Scientist: A tyrosine with a lysine and a histidine just before it marks this site, on a DUF222 domain-containing protein from Humibacillus sp. DSM 29435.

The target sequence is MPTPTGGSTPEGYDSVALGVLDSIYSTGHKYTGVTNALDKYRAARRSEDAESGQDTASVLVAAVDRWGGIAALVERTNKWPTSSKAGVPKQAAAAFGTAKILTGHGLNTVAEVRAAFATAEQQDASPVKRLWLGLPGQGSGLTWTYFLMLCGVPGVKADRMVVRYVSRAVREAVDGKDARRLVSSVARPHSLELTPDELTSEITKGRLDGSISISDRRPGC

The starting binder, 67 residues long, is NELARLQAKMEREFVRAYMLKQQIKSAKDPEERKRLIKRYDEALDRLWRYEEEFEEAKRRERRRRRQ

In silico complex, binder last:
Amino acid sequence: MPTPTGGSTPEGYDSVALGVLDSIYSTGHKYTGVTNALDKYRAARRSEDAESGQDTASVLVAAVDRWGGIAALVERTNKWPTSSKAGVPKQAAAAFGTAKILTGHGLNTVAEVRAAFATAEQQDASPVKRLWLGLPGQGSGLTWTYFLMLCGVPGVKADRMVVRYVSRAVREAVDGKDARRLVSSVARPHSLELTPDELTSEITKGRLDGSISISDRRPGC
Amino acid sequence: NELARLQAKMEREFVRAYMLKQQIKSAKDPEERKRLIKRYDEALDRLWRYEEEFEEAKRRERRRRRQ
Repeated sequence: MPTPTGGSTPEGYDSVALGVLDSIYSTGHKYTGVTNALDKYRAARRSEDAESGQDTASVLVAAVDRWGGIAALVERTNKWPTSSKAGVPKQAAAAFGTAKILTGHGLNTVAEVRAAFATAEQQDASPVKRLWLGLPGQGSGLTWTYFLMLCGVPGVKADRMVVRYVSRAVREAVDGKDARRLVSSVARPHSLELTPDELTSEITKGRLDGSISISDRRPGC
Repeated sequence: NELARLQAKMEREFVRAYMLKQQIKSAKDPEERKRLIKRYDEALDRLWRYEEEFEEAKRRERRRRRQ
């Protein structure tokens, strides 16, 4: 089974290390390429008799140092550049850089990341965000937002966009858990490119036929 | 303006890719999963093209301000 068992759940990772790798490596690469790179990292950790599912930022830094630096991380994950330009740093260098920033700020575990960024103000005003955005290829802030989401940080910009999108479609307030569940319920193979109007239409149809409920706490209990 | 418009496009593609990733995780039919992965990769490709345009637009803006 090629399913990533080490923390690729809808609720995110239990490992800051895996969150860093997934978020950084997702830029400009296909789904299977990213999952293959993470599987190579997991295999490298298994070859040290270690389980990678809860690897912290400091564990990632220590592993890379032990393996011989960024070149060794490239060998154990991917050799993709941070952009299409010649001579730019590798994505592995950016991933290592983010892990060092996180370690240097005491953000080694998912619990620590969630606690430090519990509010939008903490997320947006953080010197960690500024340093992250200063790394090669990270200036748009998309990988920062994705990293927080993969760590299960509540109320991140991407979650707020999903919540806003769904709330508008159903014309009532929904929390992030319900918003994600609703998106999953209407995301069908034959309607893959959902616009806001398509999302609204699919939710409305499901409410009318009883297959979709806005809240799980409603009369069906 | 151009930067705001590009940011909105990037955000829209990011949400689309997020939705597709949830579908891939729950898909049981291998052929459905392959179609979903293709759509996800297409959304990410558009996202990164918009990001390149966004960064170029920022560079043009910086050049204008120096003059």

Colleague: That is target Tyr31, which meets both of the binder's interface helices. Every structure and binding change here is computed, not measured.

Scientist: Is the binder's K21R mutant predicted to bind more strongly or more weakly?

Colleague: Neither; about equal. Arginine keeps the salt bridge to target Asp22 but gives up lysine's contacts with target Tyr31 and Tyr146. The starting design remains the running best.

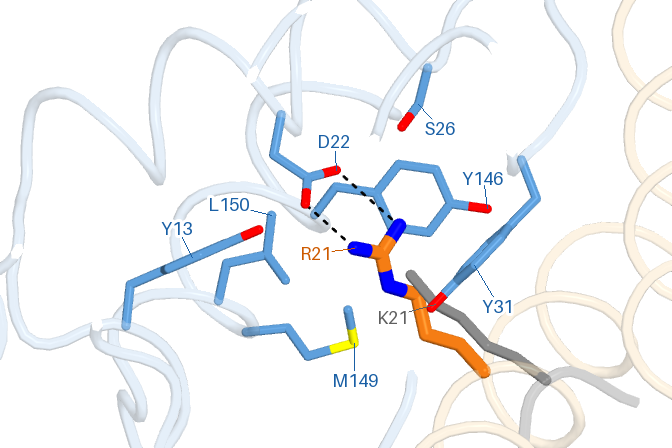
K21R near target Asp22, Tyr31 and Tyr146, with the old side chain gray, the new one orange and target residues blue. In every panel, a dashed line is a polar contact in that particular model; the text counts only contacts that most of the models share.

Scientist: True or false: R16K with Y40H would cost some predicted binding.

Colleague: False; it gains. Histidine lies against target Tyr31 as tyrosine did, Lys16 finds no steady partner, and binder Lys21 adds a hydrogen bond to target Ser26. Neither mutation can be credited alone, and both enter the running best.

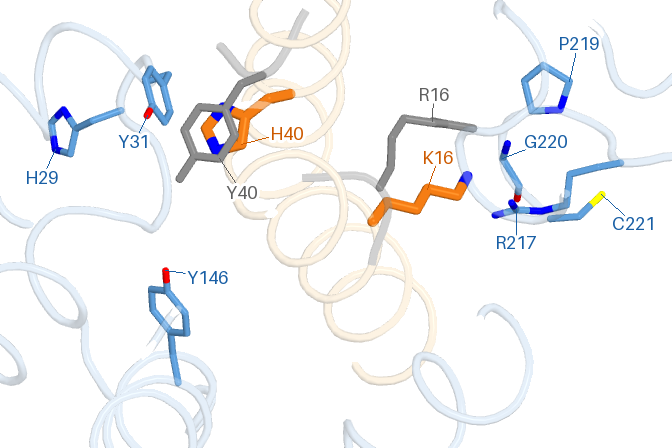
Y40H and R16K, with target His29, Tyr31 and Tyr146.

Scientist: Is predicted binding lost with K25M and R35K?

Colleague: Yes, it declines. Lys25 only grazed target Tyr31, and neither new side chain holds a contact. The binder shifts, but the local contacts don't explain why.

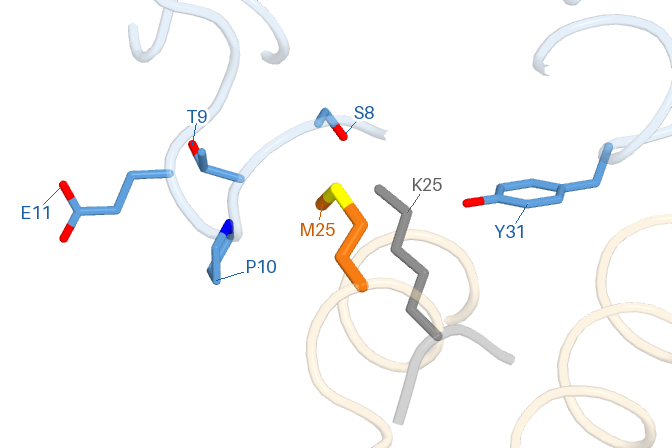
K25M, with target Thr9, Pro10 and Tyr31.

Scientist: Stronger or weaker in the model with E32G and R39D?

Colleague: About equal. Neither position had a steady contact. Asp39 now pairs with target Arg188, but binder Glu11 packs less against target Lys157. The running best stands.

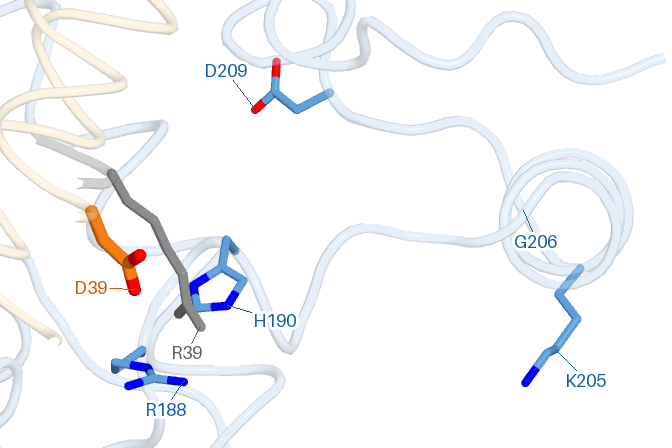
R39D, with target Arg188 and His190.

Scientist: True or false: E11T, H40S and W48S together cost predicted binding.

Colleague: True. The salt bridge to target Lys157 goes, and the serines scarcely reach the target surface their predecessors covered, at Tyr31 and around Gly28. The binder moves, and any of these losses could matter.

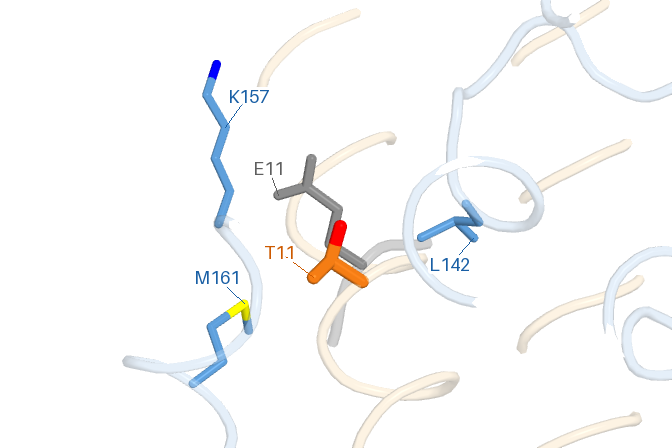
E11T, with target Leu142, Lys157 and Met161.

Scientist: Do R39K and L44Y lose binding in the prediction?

Colleague: No, it's preserved. Lys39 forms a salt bridge with target Glu193, and Tyr44 rests on target Ser26 and Thr27, where leucine made little contact. Other packing is traded, and neither mutation is kept.

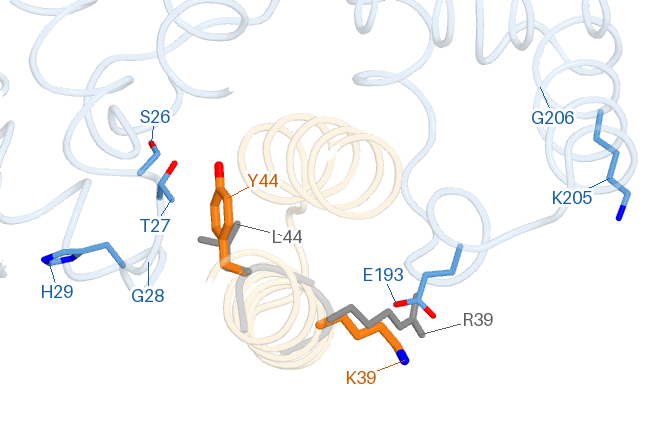
L44Y and R39K, with target Ser26, Thr27 and Glu193.

Scientist: Is the R12Q, F14Y, Q22K mutant expected to be stronger or weaker?

Colleague: Far weaker. The ring at 14 keeps target Leu142 but loses Tyr146, Lys22 leaves target Val183, and Gln12 contributes little as the binder shifts. A hydroxyl may suit that greasy patch poorly, though it isn't tested alone.

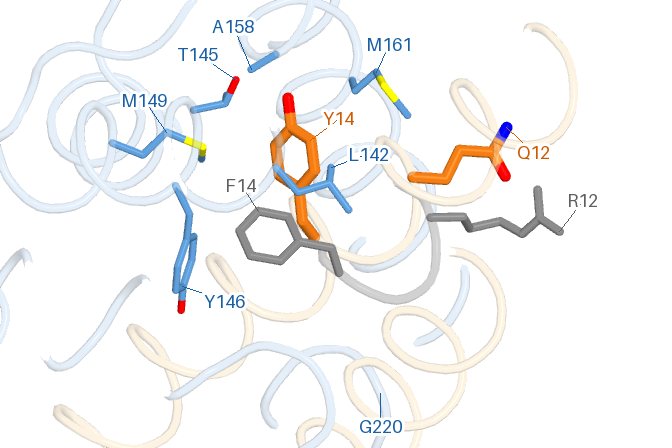
F14Y and R12Q, with target Leu142, Tyr146 and Met161.

Scientist: True or false: F14W, S26Q and W48H reduce modelled binding.

Colleague: True. Trp14 reaches further, adding target Met149 and Ala158, but His48 trades target Gly28, His29 and Ser84 for Ser83. Position 26 stays peripheral. Wider contact at one position doesn't guarantee a better design.

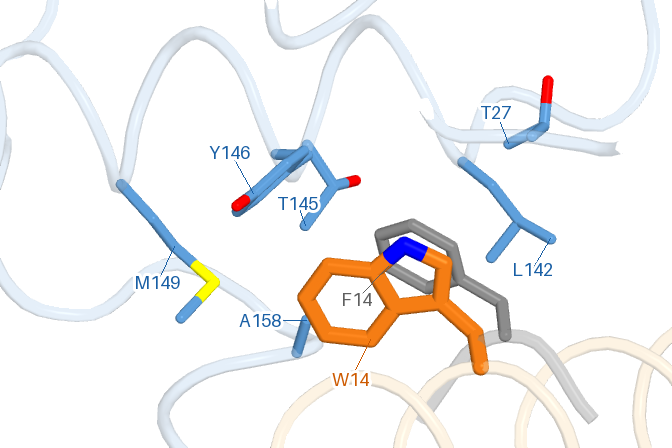
F14W, with target Leu142, Tyr146, Met149 and Ala158.

Scientist: Is predicted binding lost with Q23W and D41Y?

Colleague: Yes, by a large margin. Trp23 spreads from target Ala187 onto Ser184, Arg188 and Leu192, but Tyr41 loses aspartate's hydrogen bond to the target Tyr31 backbone. The added bulk may displace the binder, whose salt bridge to target Lys157 also breaks.

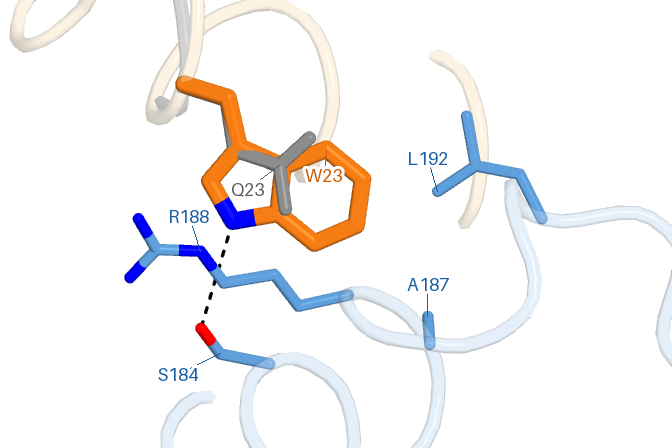
Q23W, with the old binder laid onto the new pose, near target Ser184, Ala187, Arg188 and Leu192.

Scientist: Stronger or weaker, as computed, with M19V, H40F and F54Q?

Colleague: Weaker. Phe40 still meets target Tyr31, but the shorter Val19 keeps only Val183 of methionine's target partners, losing Val162 and Tyr165. Gln54 drops a faint contact with target Ser140, and the binder shifts. Lost hydrophobic reach is a plausible cause.

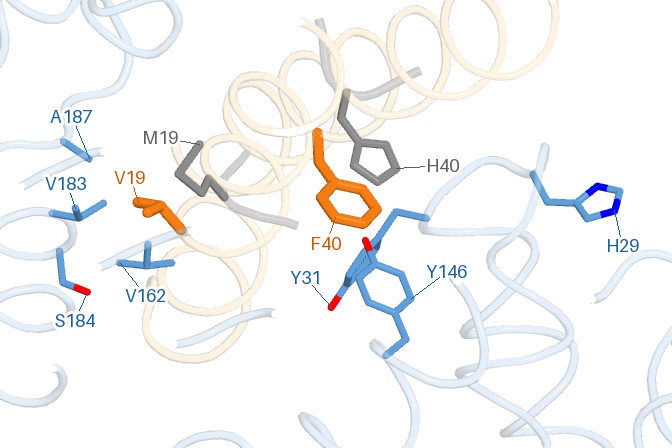
M19V and H40F, with target Tyr31, Val162 and Val183.

Scientist: True or false: K9L, W48R and F54W would cost predicted binding.

Colleague: False; it gains. Trp54 lies against target Gly139 and Ser140, which may help, since a broad ring can cover exposed backbone. Arg48 retains only target Gly28, and position 9 still has no steady contact. All three join the running best, with the credit unresolved.

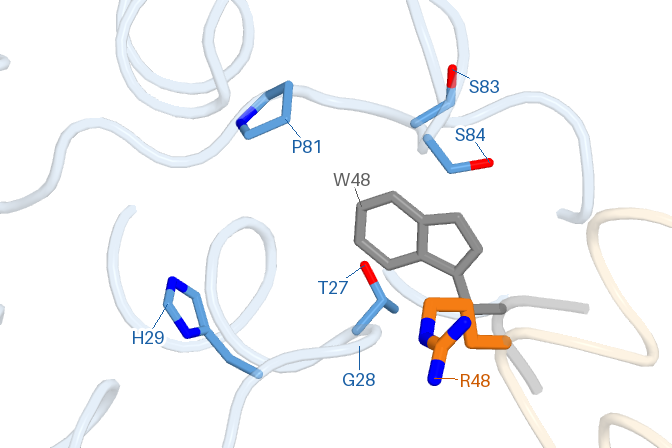
W48R, with target Gly28, His29 and Ser84.

Scientist: Is modelled binding lost with Y18R and K25L?

Colleague: Yes, it declines. Arg18 gains a salt bridge to target Asp159, but sits near the positive Arg180 and loses tyrosine's packing on target Tyr146 and Val162. That could be a poor exchange. Leu25 merely brushes the target, and the binder moves.

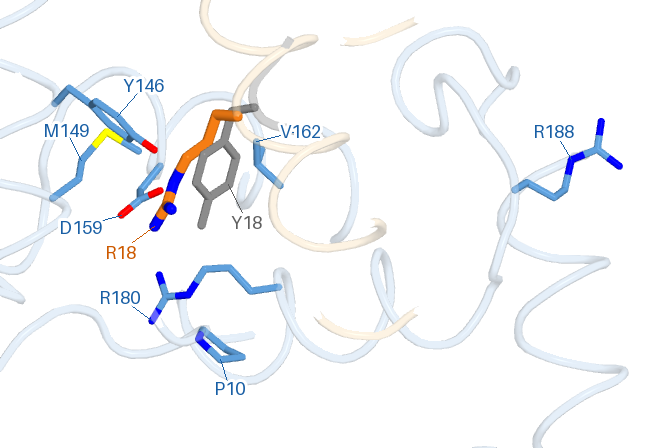
Y18R, with target Tyr146, Asp159, Val162 and Arg180.

Scientist: Is the Q22A, D41N mutant predicted to be stronger or weaker?

Colleague: Weaker. Asn41 preserves the contacts with target Lys30 and Tyr31, and position 22 remains marginal. Removing a negative charge beside that lysine may matter, as may binder Lys21 losing its hydrogen bond to target Ser26 in the shifted arrangement.

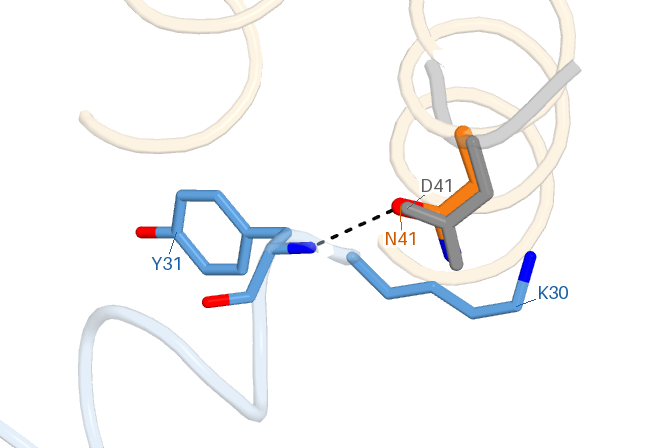
D41N, with target Lys30 and Tyr31.

Scientist: True or false: E11H costs some predicted binding.

Colleague: True. Histidine settles against target Leu142 and Met161, but the salt bridge to Lys157 disappears and the binder shifts. This single mutation suggests the charge pair is worth more than the packing, consistent with the earlier mutant carrying threonine.

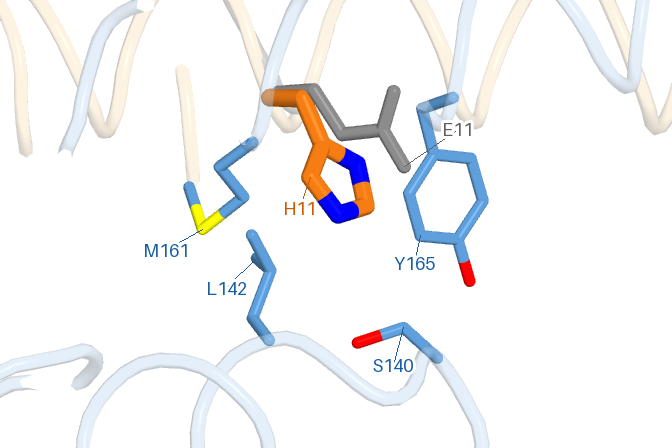
E11H, with the old binder laid onto the new pose, near target Leu142 and Met161.

Scientist: Is predicted binding lost with L44A?

Colleague: No, it's gained. Leucine only skimmed target Gly28 and His29, whereas alanine sits against both, and binder Leu47 now reaches Gly28 too. The helix probably seats closer, although tyrosine was tolerated here alongside R39K, so smallness isn't essential. This becomes the running best.

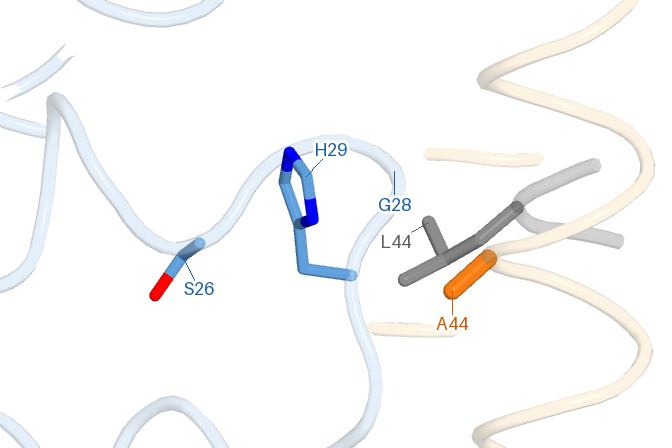
L44A, with target Ser26, Gly28 and His29.

Scientist: Stronger or weaker in the model with K21R, S26R and E56D?

Colleague: Neither; about equal. Arg21 keeps target Tyr31 and Tyr146 but loses the hydrogen bond to target Ser26. Binder position 26 loses its bond to the target Ser184 backbone, while Asp56 gains a salt bridge with target Lys85. These may offset each other, and none is kept.

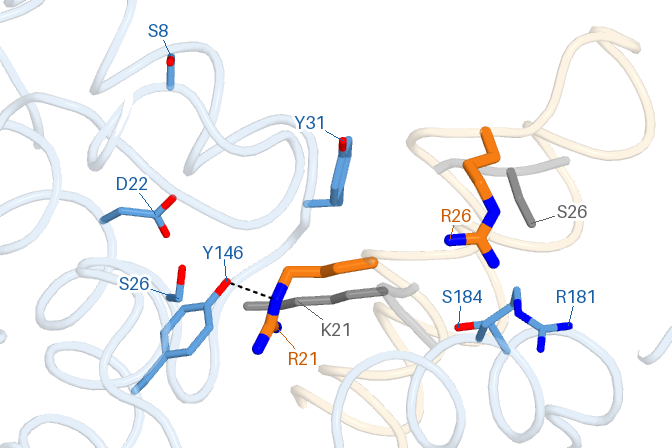
K21R and S26R, with target Ser26, Tyr31, Tyr146 and Ser184.

Scientist: Which design is best overall?

Colleague: The one carrying K9L, R16K, Y40H, L44A, W48R and F54W. It is predicted to bind far better than the start, with a confidently modelled interface.

Its sequence is NELARLQALMEREFVKAYMLKQQIKSAKDPEERKRLIKRHDEAADRLRRYEEEWEEAKRRERRRRRQ

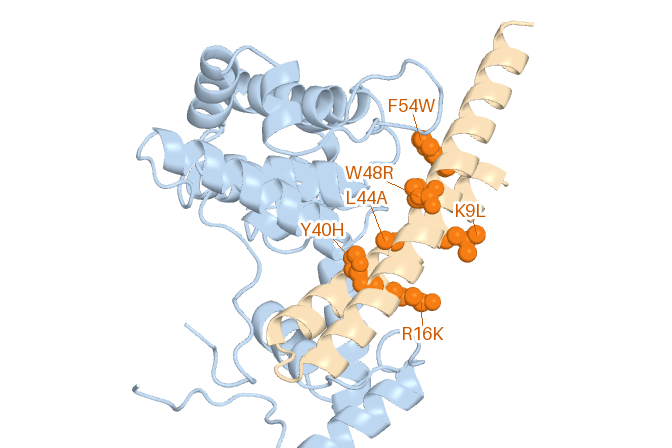
The final complex, with the target pale blue, the binder pale orange and side chains that differ from the start as orange spheres.

Scientist: What does this target want from a binder?

Colleague: On the first helix, the predictions favor hydrophobic coverage: Phe14 and Tyr18 against target Tyr146 and Met149, and the long Met19 against target Val162 and Val183. They favor an acid at 11 for target Lys157, and lysine or arginine at 21 beside target Tyr31 and Tyr146.

On the second helix, they favor His40 against target Tyr31, Asp41 bonding to its backbone, alanine at 44 against target Gly28 and His29, and probably tryptophan at 54 over target Gly139 and Ser140.

The clearest thing to avoid is giving up the acid at 11. Replacing Phe14 or Tyr18, shortening Met19, and adding bulk at 23 and 41 also fare poorly in the predictions, though only in combination with other mutations. New salt bridges at the rim bring no clear predicted gain in the mutants carrying them at 39 or 56.